# Fitting an antibody to the loop and helix of a Kazal-like domain

A loop rich in small residues gives an antibody few side chains to grip. This site, on a Kazal-like domain-containing protein from Gnathostomata, combined such a loop with an arginine and a neighbouring helix bearing both greasy and charged groups.

Target sequence: MKVTQSFLIAAIVAFIFTNMSKGININEETEQPACDKYILPGCARNYAPVCGTDGNTYSNECLMCLEIKQRKVNIRITKHAECNR

Starting antibody Fv: VH: QVQLQQSGPRLVRPSQTLSLTCAISGDSVSSSYTIWSWIRQSPSRGLEWLGRTVYNEKWLNDYAVSVKSRITVNPDTSRNQFTLQLNSVTPEDTALYYCARTEFDREGFYLTGIRYWGQGTLVTVSS VL: QSALTQPASVSGSPGQSITISCTGTSSDVGNLDDANWYQQHPDKAPKVLLYEVSKRASGVSSRFSGSKSGNTASLTISGLQAEDQADYHCSSFTSSYGWVFGGGTKLTVL

The predicted pose of the binder on its target:
Amino acid sequence: MKVTQSFLIAAIVAFIFTNMSKGININEETEQPACDKYILPGCARNYAPVCGTDGNTYSNECLMCLEIKQRKVNIRITKHAECNR
Amino acid sequence: QVQLQQSGPRLVRPSQTLSLTCAISGDSVSSSYTIWSWIRQSPSRGLEWLGRTVYNEKWLNDYAVSVKSRITVNPDTSRNQFTLQLNSVTPEDTALYYCARTEFDREGFYLTGIRYWGQGTLVTVSS
Amino acid sequence: QSALTQPASVSGSPGQSITISCTGTSSDVGNLDDANWYQQHPDKAPKVLLYEVSKRASGVSSRFSGSKSGNTASLTISGLQAEDQADYHCSSFTSSYGWVFGGGTKLTVL
């Protein structure tokens, strides 16, 4: 018993692995924000969104850097867009 | 009502340190999300922001790149004032110096302008 | 050299409207969504007129209005009065340089 279940689990794992491999170079690259160029606190109001590794969309990189400084956390950029795009 | 009163010498010799004081009334230098800045004005460069100090759980200081190696802005909570020190001055540092109070919004993200200015101190740097 | 460009001077007659421009040169100043305007009479400190493009500071006449289009912010003074003769400065906050100011515009009321 369970040979059918083990085969389904192996197939699911292989499918996940295959799809993860196709997306890894696109979705897993992260970038350190260039926080040294900002005078904080107090950011410009430009809209140039970035998605952080914390899952939050920041209206611009400066605001992400402010969160890093205030919370003393390491947030990296996953993409230069809103997280939900 | 917030008022900023400046004091300090009006003549400084080259290579010395320019020191100015801004006394605050009607507010506290340690008020959260209140930014205390120094700005100078000259005919050749116009208005030029120099640096700031702000209390946000601790004192944070930021300086303009052009003066970052020579400037210090210090709060003094016991006297309710803040100071400018600019080291190694040259005649190019001759200017009208202002202290100023700016704010950022409640969330601490954006500046809302420079609403309060001191009366200005003309500092001449010459031999 | 400023990241914000203003005309050196403008003039107008009493009762007219005049507009002073402030143009950003790069992405560093963004779209001027935080543009501020200051009035400065001789021997006086600058006085904030407008902040966040179009919000008037307390006590500032509705004759002063602000707008922006693209990278250009504009200060409009309607019903020009002799007391409006002063220097006018725009400013913005930048990601690279902190506060920046335009070179200033001298308004002459003829």

All structures, and every verdict on whether a substitution helped or hurt binding, were computed rather than measured. Numbering is sequential along each chain, not an antibody scheme. Antibody residues are labelled heavy-chain or light-chain; all others are the target's.

## Variant 1

Asparagine in place of heavy-chain Arg52, leucine in place of heavy-chain Gly108, isoleucine in place of light-chain Asp34 and threonine in place of light-chain Ser96 lowered predicted affinity relative to the start. The original arginine had rested against Ile39 and the aspartate against Arg45. No reliable pose emerged, leaving the cause unclear.

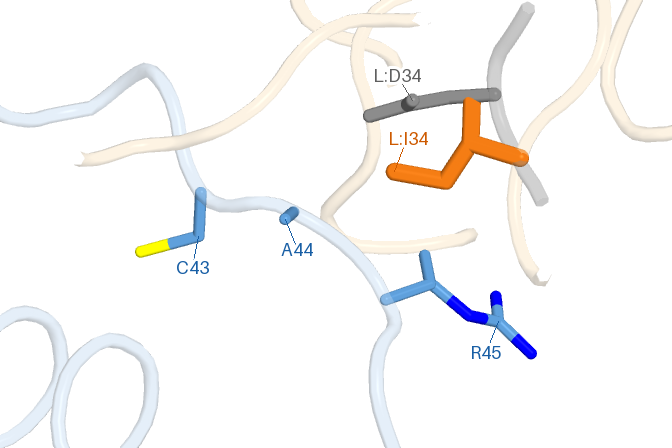
Isoleucine in place of light-chain Asp34 near Cys43, Ala44 and Arg45, with the old side chain gray, the new orange and target residues blue. The close-ups each come from a single predicted structure, whose polar contacts are dashed; the text goes by what most predictions agree on, which may be fewer bonds.

## Variant 2

Isoleucine in place of heavy-chain Val54, valine in place of light-chain Ser95 and proline in place of light-chain Gly98 were predicted to destabilize the complex. Only the serine had made steady contact, with Tyr38. Proline may have strained CDR-L3, but the variant could not be placed dependably.

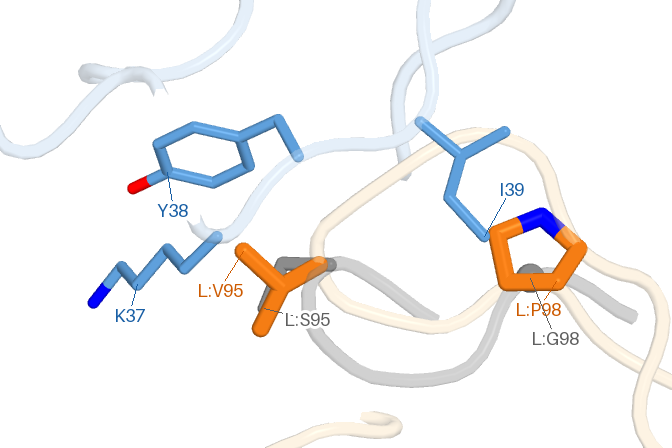
Light-chain Val95 and light-chain Pro98, laid onto the earlier pose, near Lys37, Tyr38 and Ile39.

## Variant 3

Valine in place of heavy-chain Leu111, in CDR-H3, left predicted affinity about unchanged. The shorter residue let go of Gly42, while light-chain Ser95 gained Cys62 packing and a hydrogen bond to the Ala44 backbone, perhaps compensating.

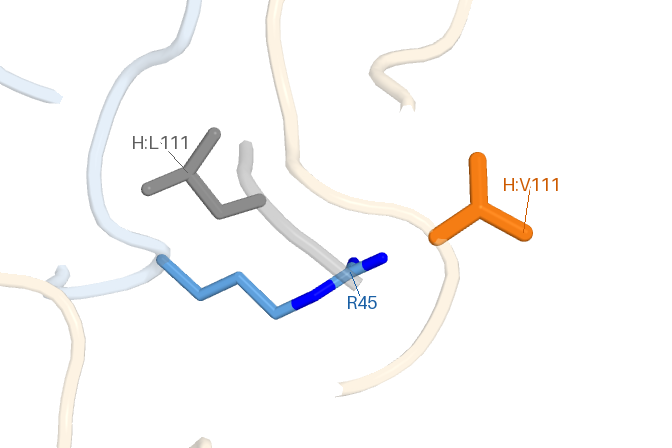
Valine in place of heavy-chain Leu111, with Arg45, the old antibody laid onto the new pose.

## Variant 4

Valine in place of light-chain Ser95, alone, was equivalent by the score. The pose was too uncertain to tell whether contact with Tyr38 survived. The starting design remained the current lead.

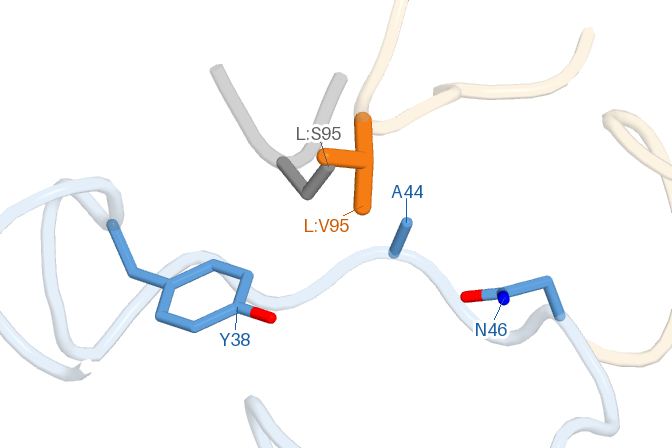
Valine in place of light-chain Ser95 near Tyr38, Ala44 and Asn46.

## Variant 5

Aspartate in place of heavy-chain Asn56 was predicted to stabilize the complex and was carried forward. This previously idle CDR-H2 position formed a salt bridge with Lys69, and heavy-chain Glu57 paired with Lys72. Engaging the helix here probably outweighed the lost packing of heavy-chain Phe109 against Leu66.

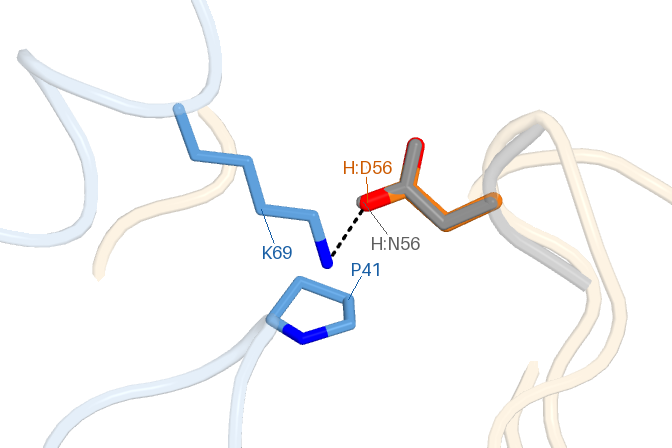
Aspartate in place of heavy-chain Asn56 near Pro41 and Lys69, the old antibody laid onto the new pose.

## Variant 6

With leucine in place of heavy-chain Asp56, tryptophan in place of heavy-chain Phe109 and aspartate in place of light-chain Gly98, the antibody was less likely to bind, by the model. Leucine could not keep the Lys69 salt bridge, and tryptophan may have crowded Leu63, though no trustworthy pose showed this.

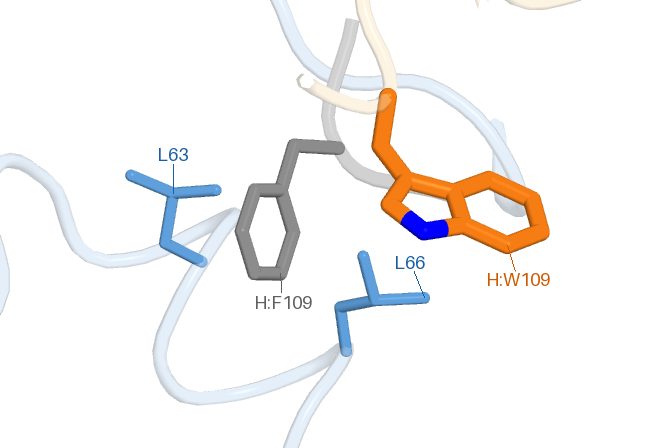
Tryptophan in place of heavy-chain Phe109, laid onto the earlier pose, near Leu63 and Leu66.

## Variant 7

Aspartate in place of light-chain Ser95 made little difference to predicted affinity and was not kept. It retained Tyr38 packing and added a main-chain hydrogen bond with Ile39, to no evident benefit.

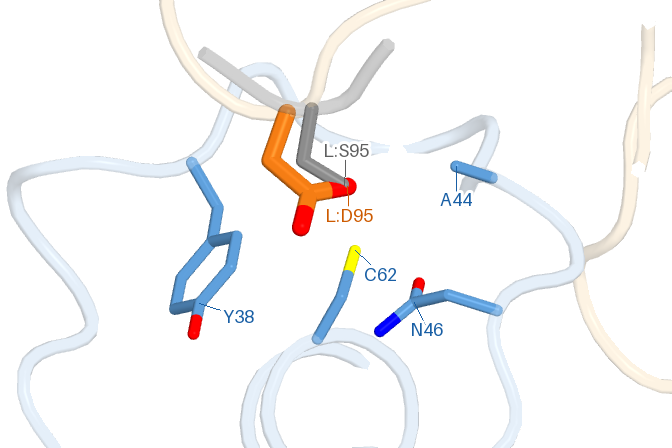
Aspartate in place of light-chain Ser95 near Tyr38, Ala44, Asn46 and Cys62.

## Variant 8

Phenylalanine in place of heavy-chain Asp56 roughly matched the current lead by the score. The ring lay against Pro41, Leu66, Lys69 and Gln70, apparently making up for the lost salt bridge, while heavy-chain Phe109 left Leu63. Aspartate stayed.

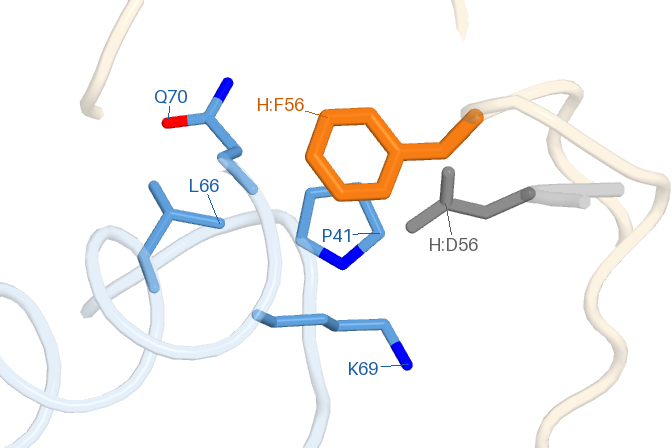
Phenylalanine in place of heavy-chain Asp56 near Pro41, Leu66, Lys69 and Gln70.

## Variant 9

This variant combined isoleucine in place of heavy-chain Phe104, threonine in place of heavy-chain Gly108, valine in place of heavy-chain Leu111 and methionine in place of light-chain Phe93. Predicted affinity was much higher, making it the current lead.

The pose shifted. Isoleucine reached Gly42 as well as Pro41, and valine added a main-chain hydrogen bond with Cys43. Threonine made no steady contact, and methionine kept only Ala44. Heavy-chain Tyr33 met Pro41, while heavy-chain Arg52 lost its hydrogen bonds to the loop backbone. Smaller side chains at heavy-chain 104 and 111 may have let CDR-H3 settle closer, but valine alone had been neutral, and no single substitution could take the credit.

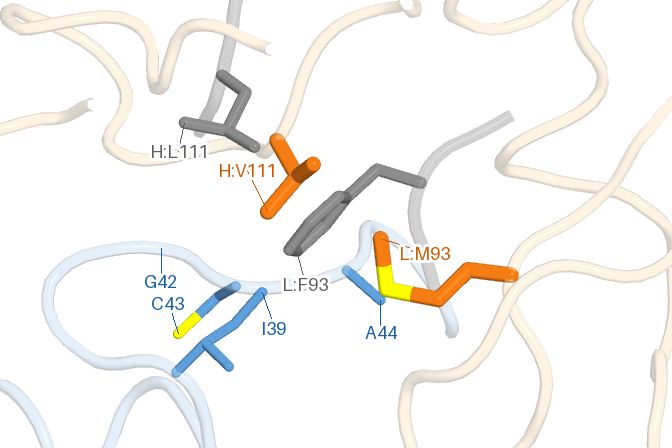
Heavy-chain Val111 and light-chain Met93 near Ile39, Gly42, Cys43 and Ala44.

## Variant 10

Tyrosine in place of light-chain Asp34, in CDR-L1, was predicted to destabilize the complex severely. Aspartate had nestled against Ala44 and Arg45, hydrogen-bonding to the arginine's backbone; tyrosine merely grazed Arg45. Light-chain Glu52 lost its packing there and positive light-chain Lys55 came close, suggesting that the arginine's acidic surroundings were disrupted.

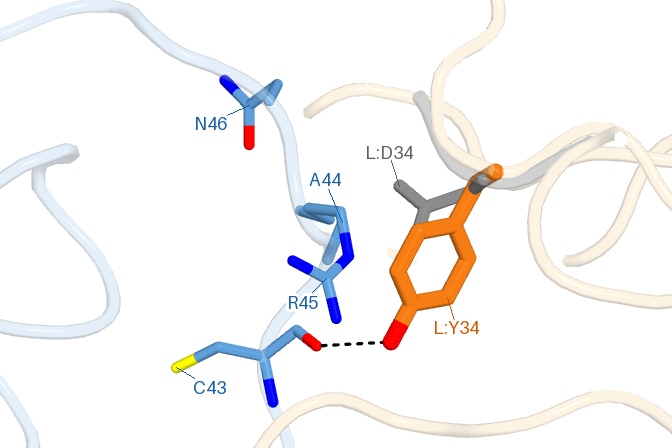
Tyrosine in place of light-chain Asp34 near Cys43, Ala44, Arg45 and Asn46.

## Variant 11

Isoleucine in place of heavy-chain Val54, tyrosine in place of heavy-chain Phe109 and alanine in place of light-chain Tyr97 were together superior by the score, and all were kept. The new tyrosine retained Leu66 and the main-chain bond with Cys43, but traded Pro41 for Gln70, a plausible partner for a more polar ring. Isoleucine only brushed the loop, and alanine gave up extensive contact, so the contacts did not fully explain the gain.

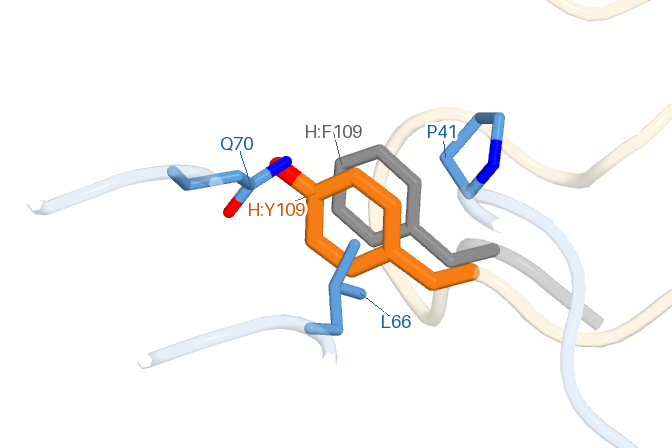
Tyrosine in place of heavy-chain Phe109 near Pro41, Leu66 and Gln70.

## Variant 12

Leucine in place of light-chain Ser95 gave lower predicted affinity. Serine had skimmed Lys37, Tyr38, Ala44 and Asn46; leucine leaned on Asn46 alone, perhaps a poor neighbour for a large hydrophobic group.

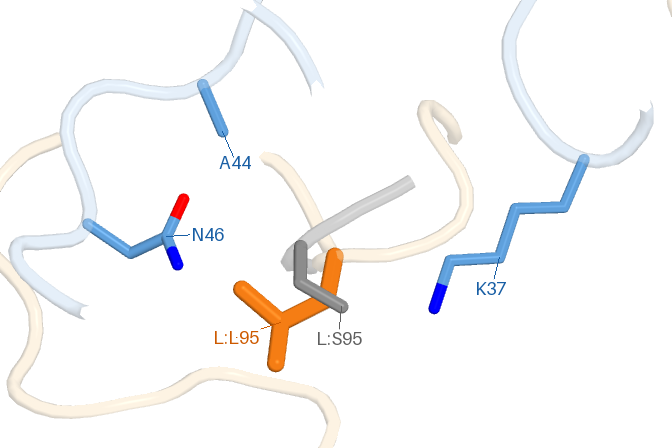
Leucine in place of light-chain Ser95 near Lys37, Ala44 and Asn46.

## Variant 13

Arginine in place of heavy-chain Glu57, glutamine in place of heavy-chain Tyr110 and isoleucine in place of light-chain Met93 were far inferior by the score. Glutamine held the loop and hydrogen-bonded to the Ala44 backbone but lost Leu63, while arginine brought positive charge near Lys69. Either could have hurt. Isoleucine still contacted Ala44.

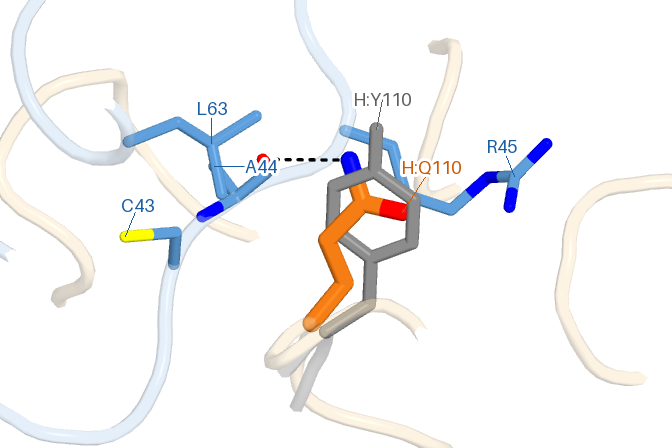
Glutamine in place of heavy-chain Tyr110 near Cys43, Ala44, Arg45 and Leu63.

## Variant 14

Phenylalanine in place of light-chain Met93 made binding more likely, by the model, and entered the current lead. The restored CDR-L3 ring covered Cys43 as well as Ala44, its flat face probably suiting these small residues. Heavy-chain Arg52 gained Ile39 and light-chain Ser95 gained Tyr38, although light-chain Asp34 lost Ala44 and its bond to the Arg45 backbone.

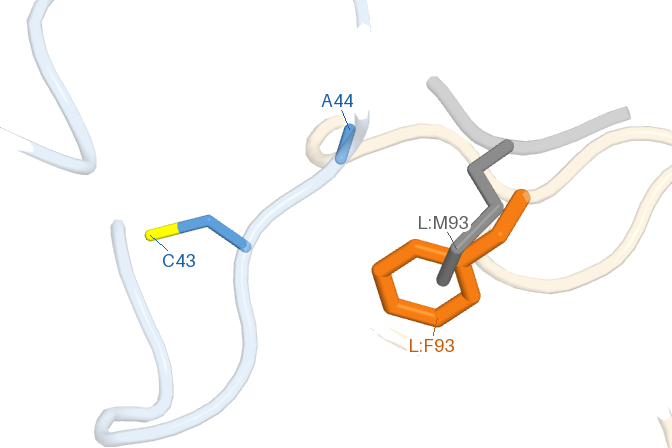
Phenylalanine in place of light-chain Met93 near Cys43 and Ala44.

## Variant 15

With arginine in place of heavy-chain Tyr109, predicted affinity was lower. Arginine kept the Cys43 and Leu66 contacts and hydrogen-bonded to Gln70. Further hydrogen bonds appeared elsewhere, but apparently did not offset losing the ring and some heavy-chain packing against Ile39 and Pro41.

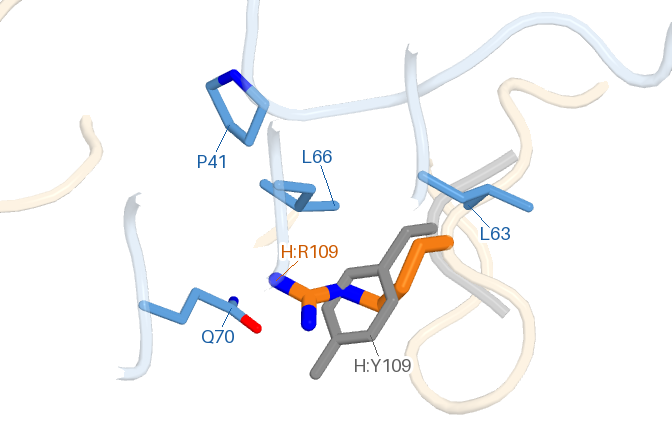
Arginine in place of heavy-chain Tyr109 near Pro41, Leu63, Leu66 and Gln70.

## Variant 16

Tyrosine in place of light-chain Phe93 was inferior by the score. The ring still covered Cys43 and Ala44, and new hydrogen bonds reached the loop backbone, but heavy-chain Tyr33 left Pro41 and heavy-chain Leu60 left Ile39. The hydroxyl may have nudged the loop out of position.

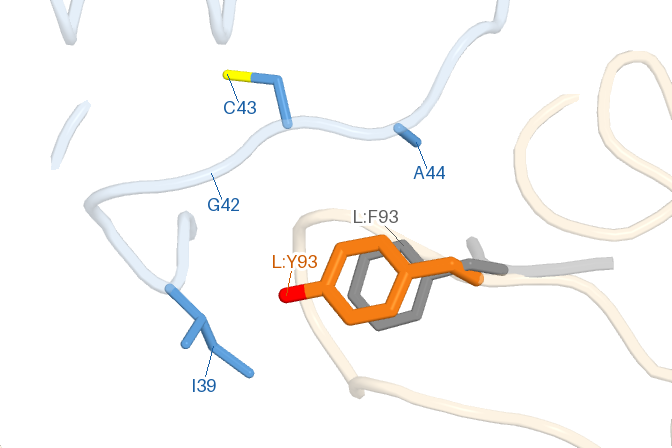
Tyrosine in place of light-chain Phe93 near Ile39, Gly42, Cys43 and Ala44.

## Variant 17

Tryptophan in place of heavy-chain Tyr110, isoleucine in place of light-chain Asp34 and arginine in place of light-chain Glu52 made binding much less likely, by the model. Each original residue had contacted Arg45, the glutamate through a salt bridge. Charge repulsion was a plausible cause, although the pose was unresolved.

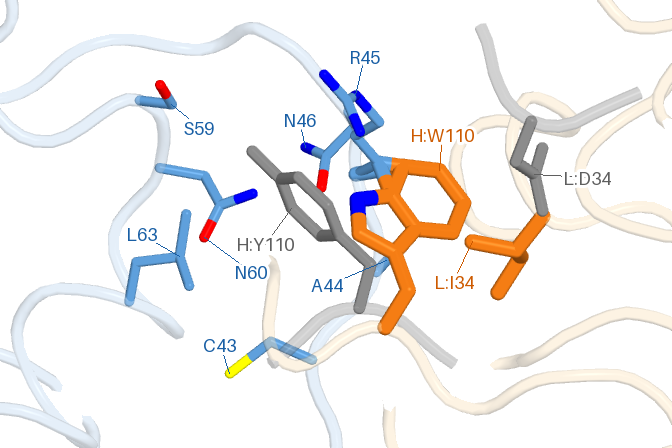
Heavy-chain Trp110 and light-chain Ile34 near Cys43, Ala44, Arg45, Asn46 and Leu63.

## Variant 18

Asparagine in place of heavy-chain Asp56, valine in place of light-chain Ser95 and alanine in place of light-chain Gly98 sharply lowered predicted affinity. Asparagine kept Pro41 but lost the Lys69 salt bridge, valine exchanged Tyr38 for Asn46, and alanine made no lasting contact. The missing bridge probably contributed, though its share was not isolated.

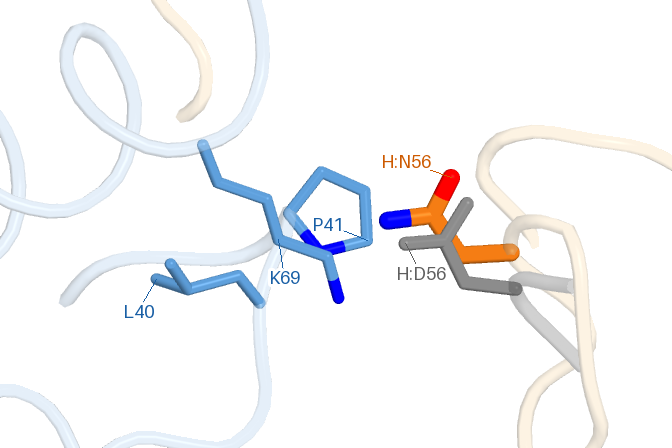
Asparagine in place of heavy-chain Asp56 near Leu40, Pro41 and Lys69.

## What the target wants from a binder

Variant 14 was best overall, with a confidently modelled interface and predicted affinity far above that of the start.

Final sequence: VH: QVQLQQSGPRLVRPSQTLSLTCAISGDSVSSSYTIWSWIRQSPSRGLEWLGRTIYDEKWLNDYAVSVKSRITVNPDTSRNQFTLQLNSVTPEDTALYYCARTEIDRETYYVTGIRYWGQGTLVTVSS VL: QSALTQPASVSGSPGQSITISCTGTSSDVGNLDDANWYQQHPDKAPKVLLYEVSKRASGVSSRFSGSKSGNTASLTISGLQAEDQADYHCSSFTSSAGWVFGGGTKLTVL

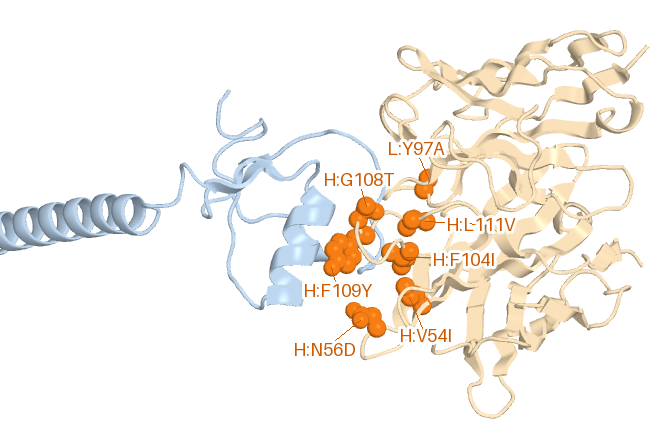
The final complex, with the target pale blue, the antibody pale orange and side chains that differ from the start as orange spheres.

The predictions favored gripping the loop by its backbone, with heavy-chain Tyr109 and heavy-chain Val111 bonding to Cys43, and aliphatic heavy-chain Ile104 over Pro41 and Gly42. They preferred tyrosines at heavy-chain 109 and 110, spanning loop and helix, though support for these CDR-H3 choices came largely from combined substitutions. At light-chain 93, phenylalanine beat both methionine and tyrosine.

Around that core, they favored acidic light-chain residues 34 and 52 beside Arg45, and a heavy-chain residue 56 that engaged the helix, through either aspartate's charge or phenylalanine's packing. Light-chain 95 tolerated serine, aspartate or valine in earlier designs, whereas leucine later fared worse. The predictions argued against bulk at light-chain 34, positive charge near Arg45 or Lys69, and trading packing against Ile39 and Pro41 for extra hydrogen bonds.